# Designing a nanobody against a Haladaptatus phospholipid-binding protein

The target was a PBP-family phospholipid-binding protein from Haladaptatus.

Target sequence (possibly a single domain): MTNFTTPAFEEGNRIPREFTCEGQNVSPPLEIESVPDEVNSLAIIVDDPDAPSGTFTHWVIWDIPPDTTRIPRGVPGMEIVADLDGAKQGENDAGELGYLGPCPPVGDGPHTYRFTLYLLEREPRLGAGATKEALLDATGGILFEQTRFTGEFSRG

Starting nanobody, numbered sequentially along the chain: QVQLVESGGGLVQPGGSLRLSCAASGFLSRFPFATWVRQAPGKGPEWIATITIWGSTEYADSTKGRFTISRDNAKNTLYLQMTSLKPEDTALYYCARAKNVYSSDGDFDYRGPGTQVTVSS

In silico complex, binder last:
Amino acid sequence: MTNFTTPAFEEGNRIPREFTCEGQNVSPPLEIESVPDEVNSLAIIVDDPDAPSGTFTHWVIWDIPPDTTRIPRGVPGMEIVADLDGAKQGENDAGELGYLGPCPPVGDGPHTYRFTLYLLEREPRLGAGATKEALLDATGGILFEQTRFTGEFSRG
Amino acid sequence: QVQLVESGGGLVQPGGSLRLSCAASGFLSRFPFATWVRQAPGKGPEWIATITIWGSTEYADSTKGRFTISRDNAKNTLYLQMTSLKPEDTALYYCARAKNVYSSDGDFDYRGPGTQVTVSS
């Protein structure tokens, strides 16, 4: 069974400020264990289903090698991530490449942020800069399994 | 590629009001953090206010209740309405596309050249 976690916080707990708009606004470190042999590519989507205008996509990254066990904090907002063997990043819903941290409205209460790992049988045929929708469409027929963890964040 | 140009500064008496404008050449609606910052002579930059792409606003304690940030996405313009101005508000005010809510240390994607506000008798 594949484990997808972060050392930065426990499942369902508060996301530390450094990974949010109230701090450095960088991606948290991630850990991946026990990826099945059938899996030949990994993808991650971070989103907020509680956003006022519908689900807001905070991060889209794919072509992560299946033997990846750690993704360091602060993945740079570039189309191609050399330190992850050429993993590709897409646009979040702010129209920027890479990770944009939680920033729920002040006083709205906590939002739940979903960190979803997609275990793929092969690399999707998808150029860097694509959207979450394009990535999900490209996973049709190659998705082996998915798993997720959540964190919460509130302001004020 | 994105240009920001502030206007609306000037000389004002204590207790007065000013409205600053920031015209953007890019899509202001796509700024995750649209921010006003000020810098008084001989001082470091001071964060004043931010409006996020999600519409929420935050204010520095020094100006909370007196200043209001807003934006008009159709006109691609960011505003800072200032009231009850004090001599301590004298500074160069500039707008920026920031990387987070409280950016004041030059951690900006883009910034404007600023507009001078002088509060003096």

All structures and binding outcomes here are computational estimates, and none was measured in the lab.

## 1. N100R

Changing N100 in the nanobody's CDR3 to arginine was predicted to destabilize the complex. A small, neutral amide gave way to a long, positively charged side chain. Neither the starting nanobody nor the mutant could be placed reliably on the target, so no contact could explain the loss. The starting sequence remained the working design.

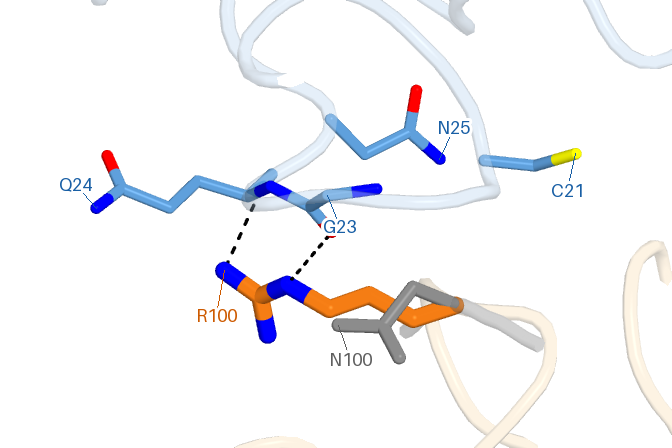
N100R near target C21, G23, Q24 and N25, with the old side chain in gray, the new one in orange and target residues in blue. Only one of the repeated predictions is pictured each time, with dashes for its possible hydrogen bonds; the description keeps to bonds found in a majority of the models.

## 2. P32Y and N100G

Combining P32Y in CDR1 with N100G in CDR3 gave a predicted loss. Removing a proline and introducing a glycine can both loosen a loop, but the binding mode was still uncertain and the two effects could not be separated. Neither change was kept.

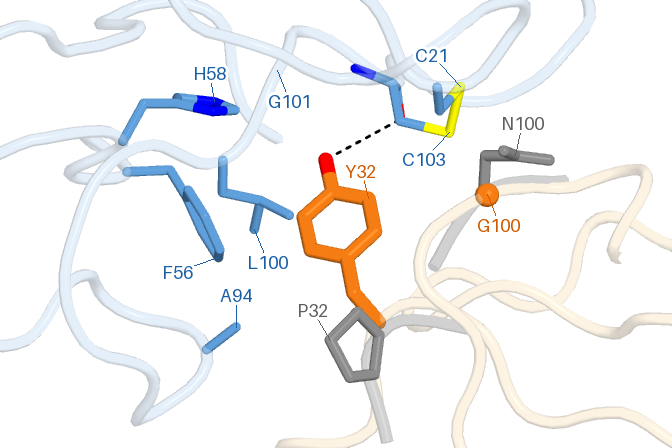
P32Y and N100G, with target residues including C21, F56, A94, L100 and C103.

## 3. K99S

The CDR3 change K99S was predicted to destabilize the complex and was dropped. Serine shortened the side chain and removed a positive charge. Without a trustworthy model of either complex, the cause of the loss stayed open.

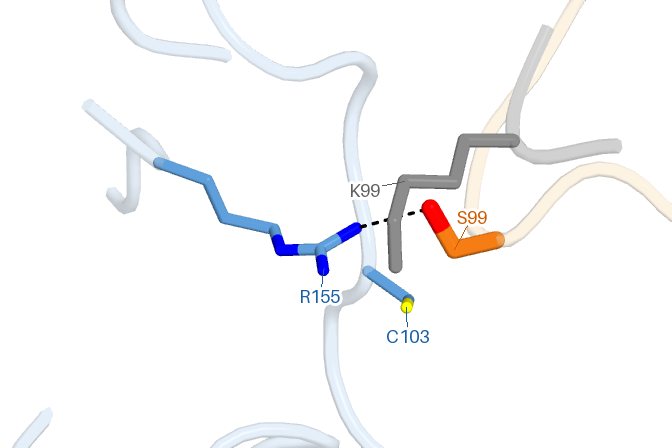
K99S near target C103 and R155, with the old binder superimposed on the new pose.

## 4. R97K

R97K, at the base of CDR3, produced a large predicted gain and became the working design. The nanobody now had a credible position on the target, with K97 forming a salt bridge to target E96.

Arginine and lysine are both positive, so charge alone could not account for the difference. Lysine's compact amino group may have fitted beside E96 more easily than arginine's broad guanidinium, although there was no dependable view of R97 for comparison.

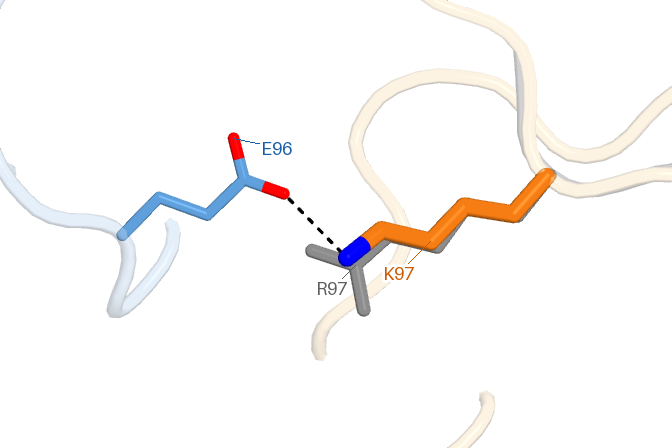
R97K and target E96.

## 5. F33H

With F33H in CDR1, the predicted result was a large loss. F33 had rested against target C21, L100 and C103, a nonpolar patch formed by loops, whereas the histidine mutant had no well-defined binding mode. Histidine is also aromatic, but its smaller, more polar ring was probably a poor match for those hydrophobic side chains. F33 stayed.

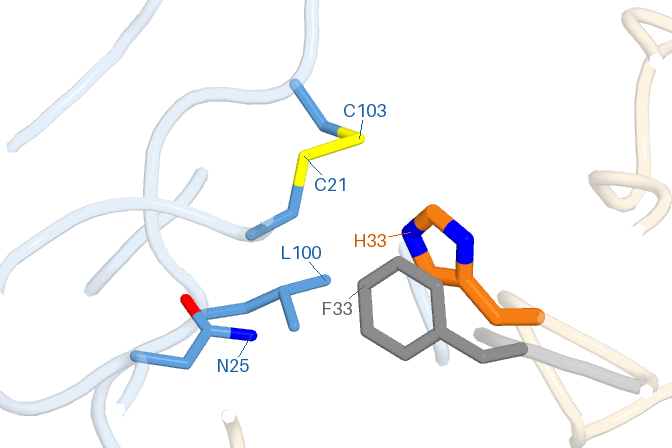
F33H overlaid on the earlier design's pose, beside target C21, N25, L100 and C103.

## 6. I53F and W54D

Together, the neighboring CDR2 changes I53F and W54D were predicted to stabilize the complex, and both were carried forward. Previously, I53 had reached only target A94, while W54 covered target F56, L100 and C103. In the mutant, F53 covered that whole surface, and D54 merely grazed target C103 and P105. Binder P32 also lost its contact with target L100.

In effect, the aromatic anchor moved from position 54 to 53. The ring may have sat better there, but this mutant could not assign the gain to either change alone.

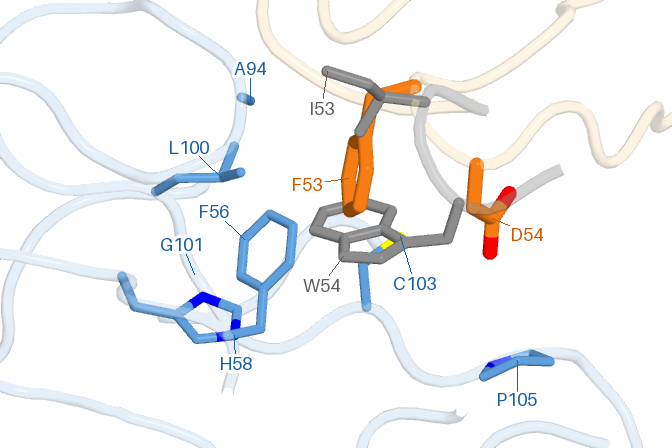
I53F and W54D, with target residues including F56, A94, L100, C103 and P105.

## 7. F53P and E58L

Pairing F53P with E58L, both in CDR2, was predicted to destabilize the complex severely. In the working design, F53 lay against target F56, A94, L100 and C103, and E58 formed a salt bridge with target R155. The mutant could no longer be positioned with confidence and was discarded.

Proline removed the aromatic ring and constrained the backbone, while leucine removed the charge that complemented R155. Either change, or both, could have been responsible.

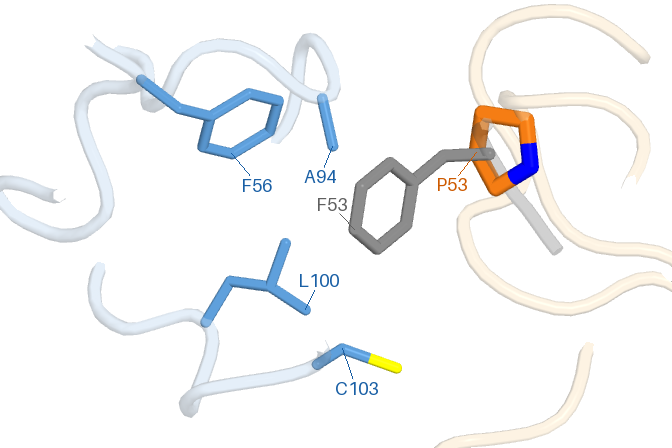
F53P overlaid on the earlier design's pose, beside target F56, A94, L100 and C103.

## 8. F53L

On its own, F53L brought a large predicted loss, so F53 was retained. Although leucine preserved the hydrophobic character, the model no longer settled on a reliable complex. This suggested that spanning target F56, A94, L100 and C103 took the reach or flat face of phenylalanine.

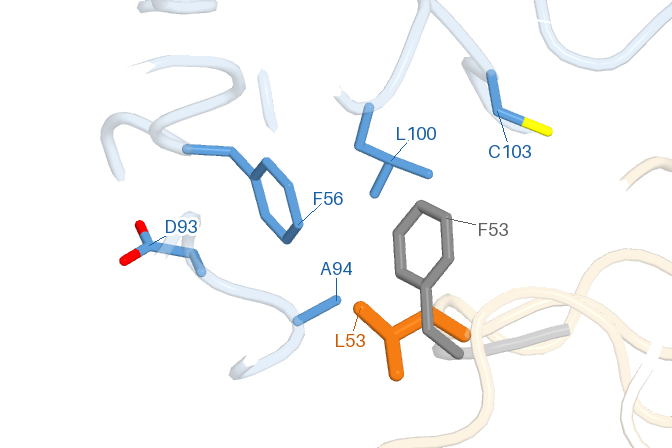
F53L with target F56, D93, A94, L100 and C103.

## 9. F53L and D54W

Making F53L together with D54W gave a predicted loss, though a milder one than F53L alone. L53 contacted target F56 and A94 but missed L100 and C103. The restored W54 lay against target F56, L100 and C103, where D54 had only skimmed C103 and P105.

Tryptophan therefore seemed to compensate in part, by covering the surface that leucine left open. The working design kept F53 and D54.

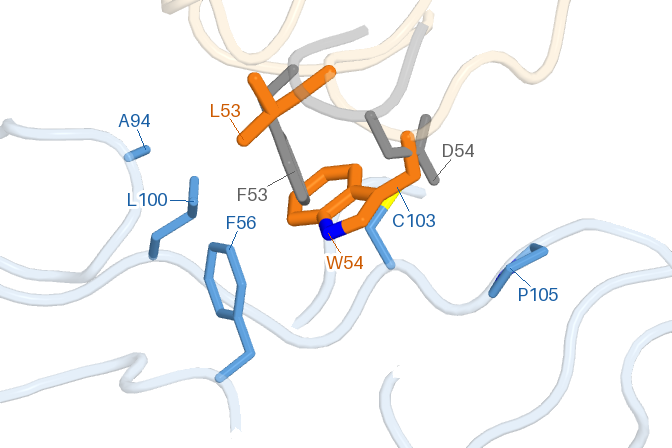
F53L and D54W with target F56, A94, L100, C103 and P105.

## 10. F53Q

The CDR2 mutant F53Q was predicted to destabilize the complex greatly and was set aside. No convincing binding mode replaced the one built around F53. Glutamine is fairly long, but its flexible, polar amide was probably ill-suited to the nonpolar surface around target F56 and L100.

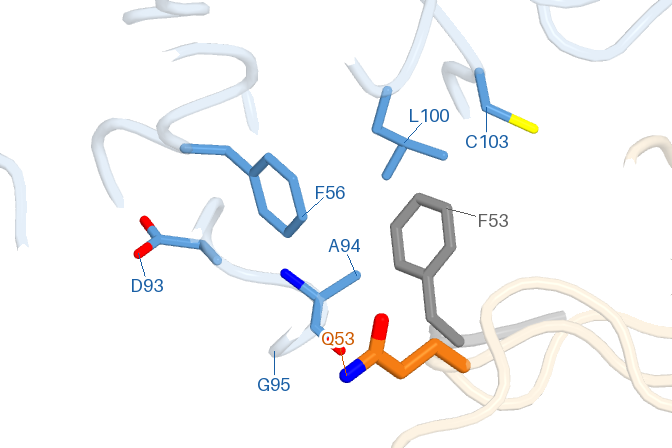
F53Q overlaid on the earlier design's pose, with target residues including F56, A94, L100 and C103.

## 11. P32L

A large predicted loss followed from P32L in CDR1, and the change was not kept. P32 had touched target A94 and E96, while L32 touched only E96. The effects spread further: binder R30 lost its salt bridge to target E91, and binder F33 lost contact with target C103. The bulkier leucine may have pushed CDR1 out of position.

Binder D109 was also no longer close to the like-charged target E96, but any relief from that repulsion was evidently too small to compensate.

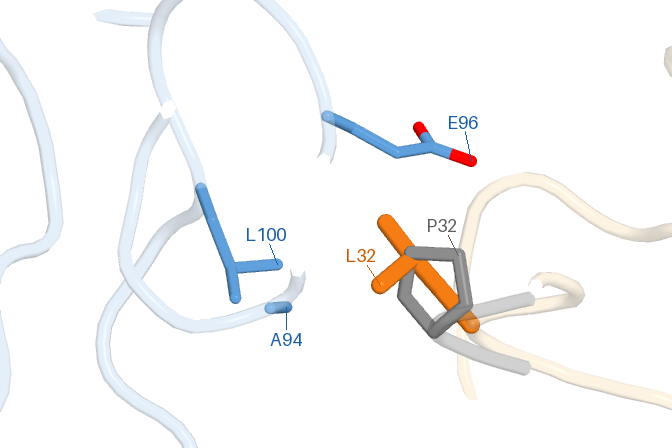
P32L with target A94, E96 and L100.

## 12. P32A

A predicted gain followed from P32A at the same position, and it joined the working design. Like leucine, alanine kept the contact with target E96 and gave up the one with A94. It also formed a backbone hydrogen bond to E96.

Proline has no backbone NH to donate, so replacing it could have made that bond possible. Leucine has an NH too, which suggested that the side chain also had to be small enough to let the backbone approach.

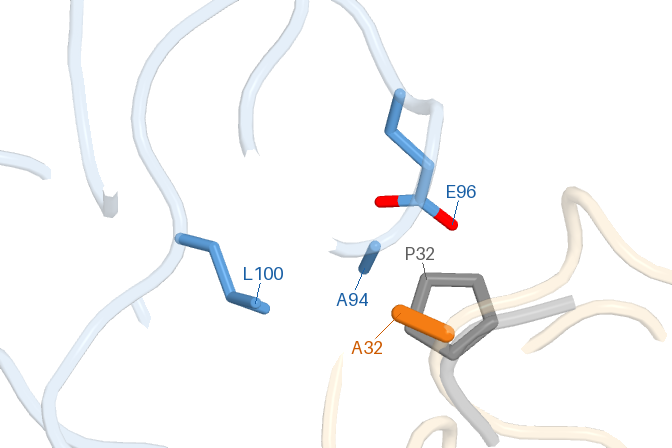
P32A with target A94, E96 and L100.

## 13. R30W

In CDR1, R30W was predicted to destabilize the complex. R30 had formed a salt bridge with target E91 and a hydrogen bond to the backbone of target G95. W30 made neither and only brushed target A94, and the hydrogen bond from binder Y102 to target R155 disappeared as well. A rigid, neutral ring apparently could not replace a flexible cation at this polar site, so R30 stayed.

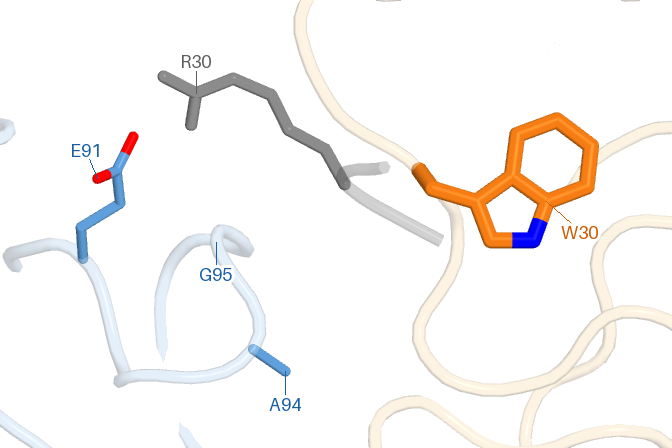
R30W with target E91, A94 and G95.

## 14. D54V

Changing D54 in CDR2 to valine led to a predicted loss and was not carried forward. D54 had only a marginal contact with target P105, and V54 had no consistent contact, so the interface offered little explanation. Aspartate may simply have suited an exposed loop position better than hydrophobic, β-branched valine.

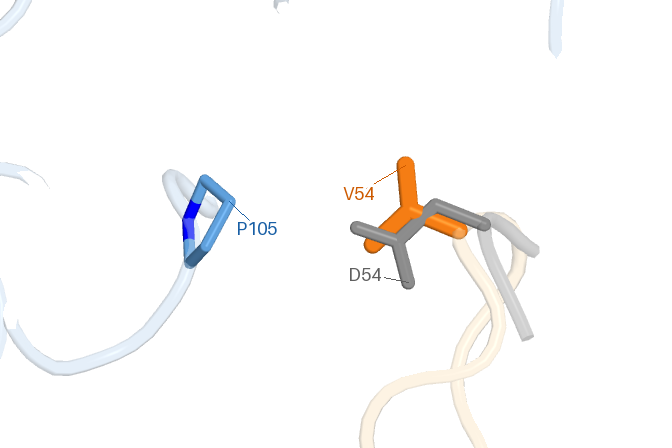
D54V and target P105.

## 15. E58Y

The CDR2 change E58Y was predicted to destabilize the complex. Tyrosine lay against target V106 and R155 and hydrogen-bonded to R155, but the salt bridge from E58 to that arginine was gone. So was the hydrogen bond from binder Y102 to R155. The added packing seemed to be worth less than the polar interactions it displaced, and E58 was retained.

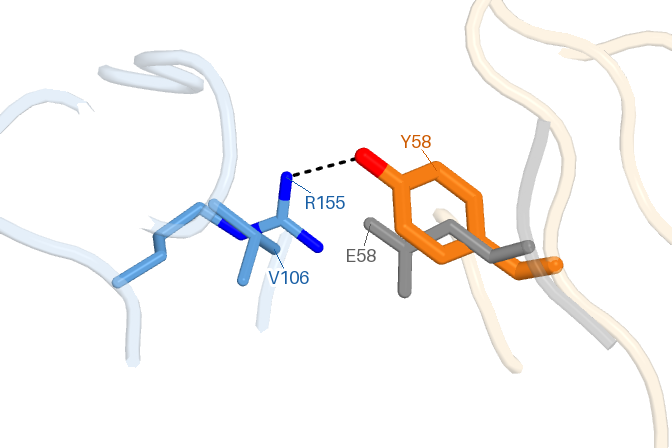
E58Y with target V106 and R155.

## 16. F53L with A32 in place

Repeated in the working design that now carried A32, F53L gave a large predicted loss and was rejected. This time the mutant's contacts could be examined: L53 kept target F56 and A94 but lost L100 and C103. Binder A32 also lost its hydrogen bond and packing with target E96, and binder Y102 lost its bond to target R155. The phenyl ring thus appeared to help seat the other CDRs as well as covering its own patch.

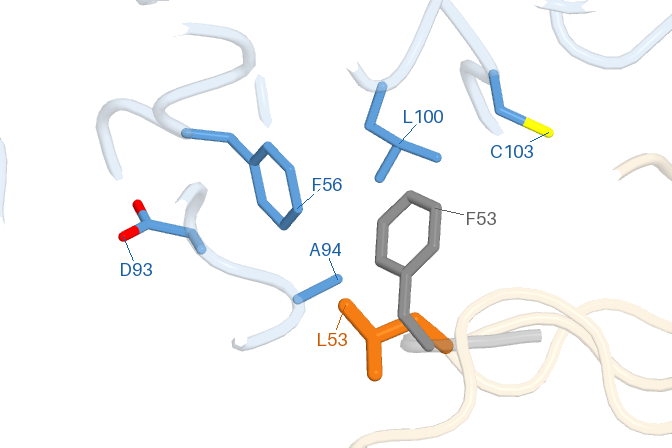
F53L with target F56, D93, A94, L100 and C103.

## The best design and what the target favored

The best design carried P32A, I53F, W54D and R97K. It represented a large predicted gain over the start, with moderate confidence in the modelled interface.

Final sequence: QVQLVESGGGLVQPGGSLRLSCAASGFLSRFAFATWVRQAPGKGPEWIATITFDGSTEYADSTKGRFTISRDNAKNTLYLQMTSLKPEDTALYYCAKAKNVYSSDGDFDYRGPGTQVTVSS

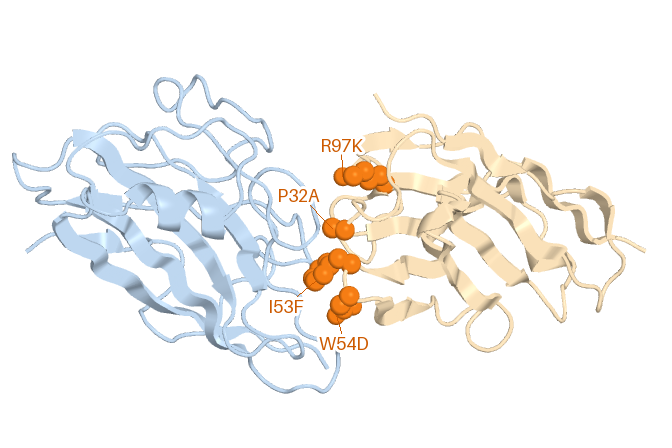
The final complex, with the target in pale blue, the binder in pale orange and side chains that differ from the start as orange spheres.

The predictions favored aromatic, nonpolar side chains at the center of the interface: F33 against target C21, L100 and C103, and F53 against target F56, A94, L100 and C103. Around them they favored complementary charges, with R30 paired to target E91, K97 to target E96 and E58 to target R155. Position 32 did best with a small residue whose backbone could bond to target E96, and aspartate was preferred to valine at 54.

CDR3 completed the modelled interface. The K99 backbone bonded to target N25, N100 and V101 engaged the target loop around C21 and G23, and Y102 contacted target E22 and R155. These positions were not varied once a reliable pose emerged, so their ideal side chains remained unknown. Binder D109, close to target E96, was a possible source of repulsion that also went untested.

The predictions argued against smaller or more polar replacements for either phenylalanine, bulk at position 32, and trading the salt bridges at 30 or 58 for aromatic rings. Even conservative changes called for care, since lysine versus arginine at 97 and phenylalanine versus leucine at 53 both made a large predicted difference.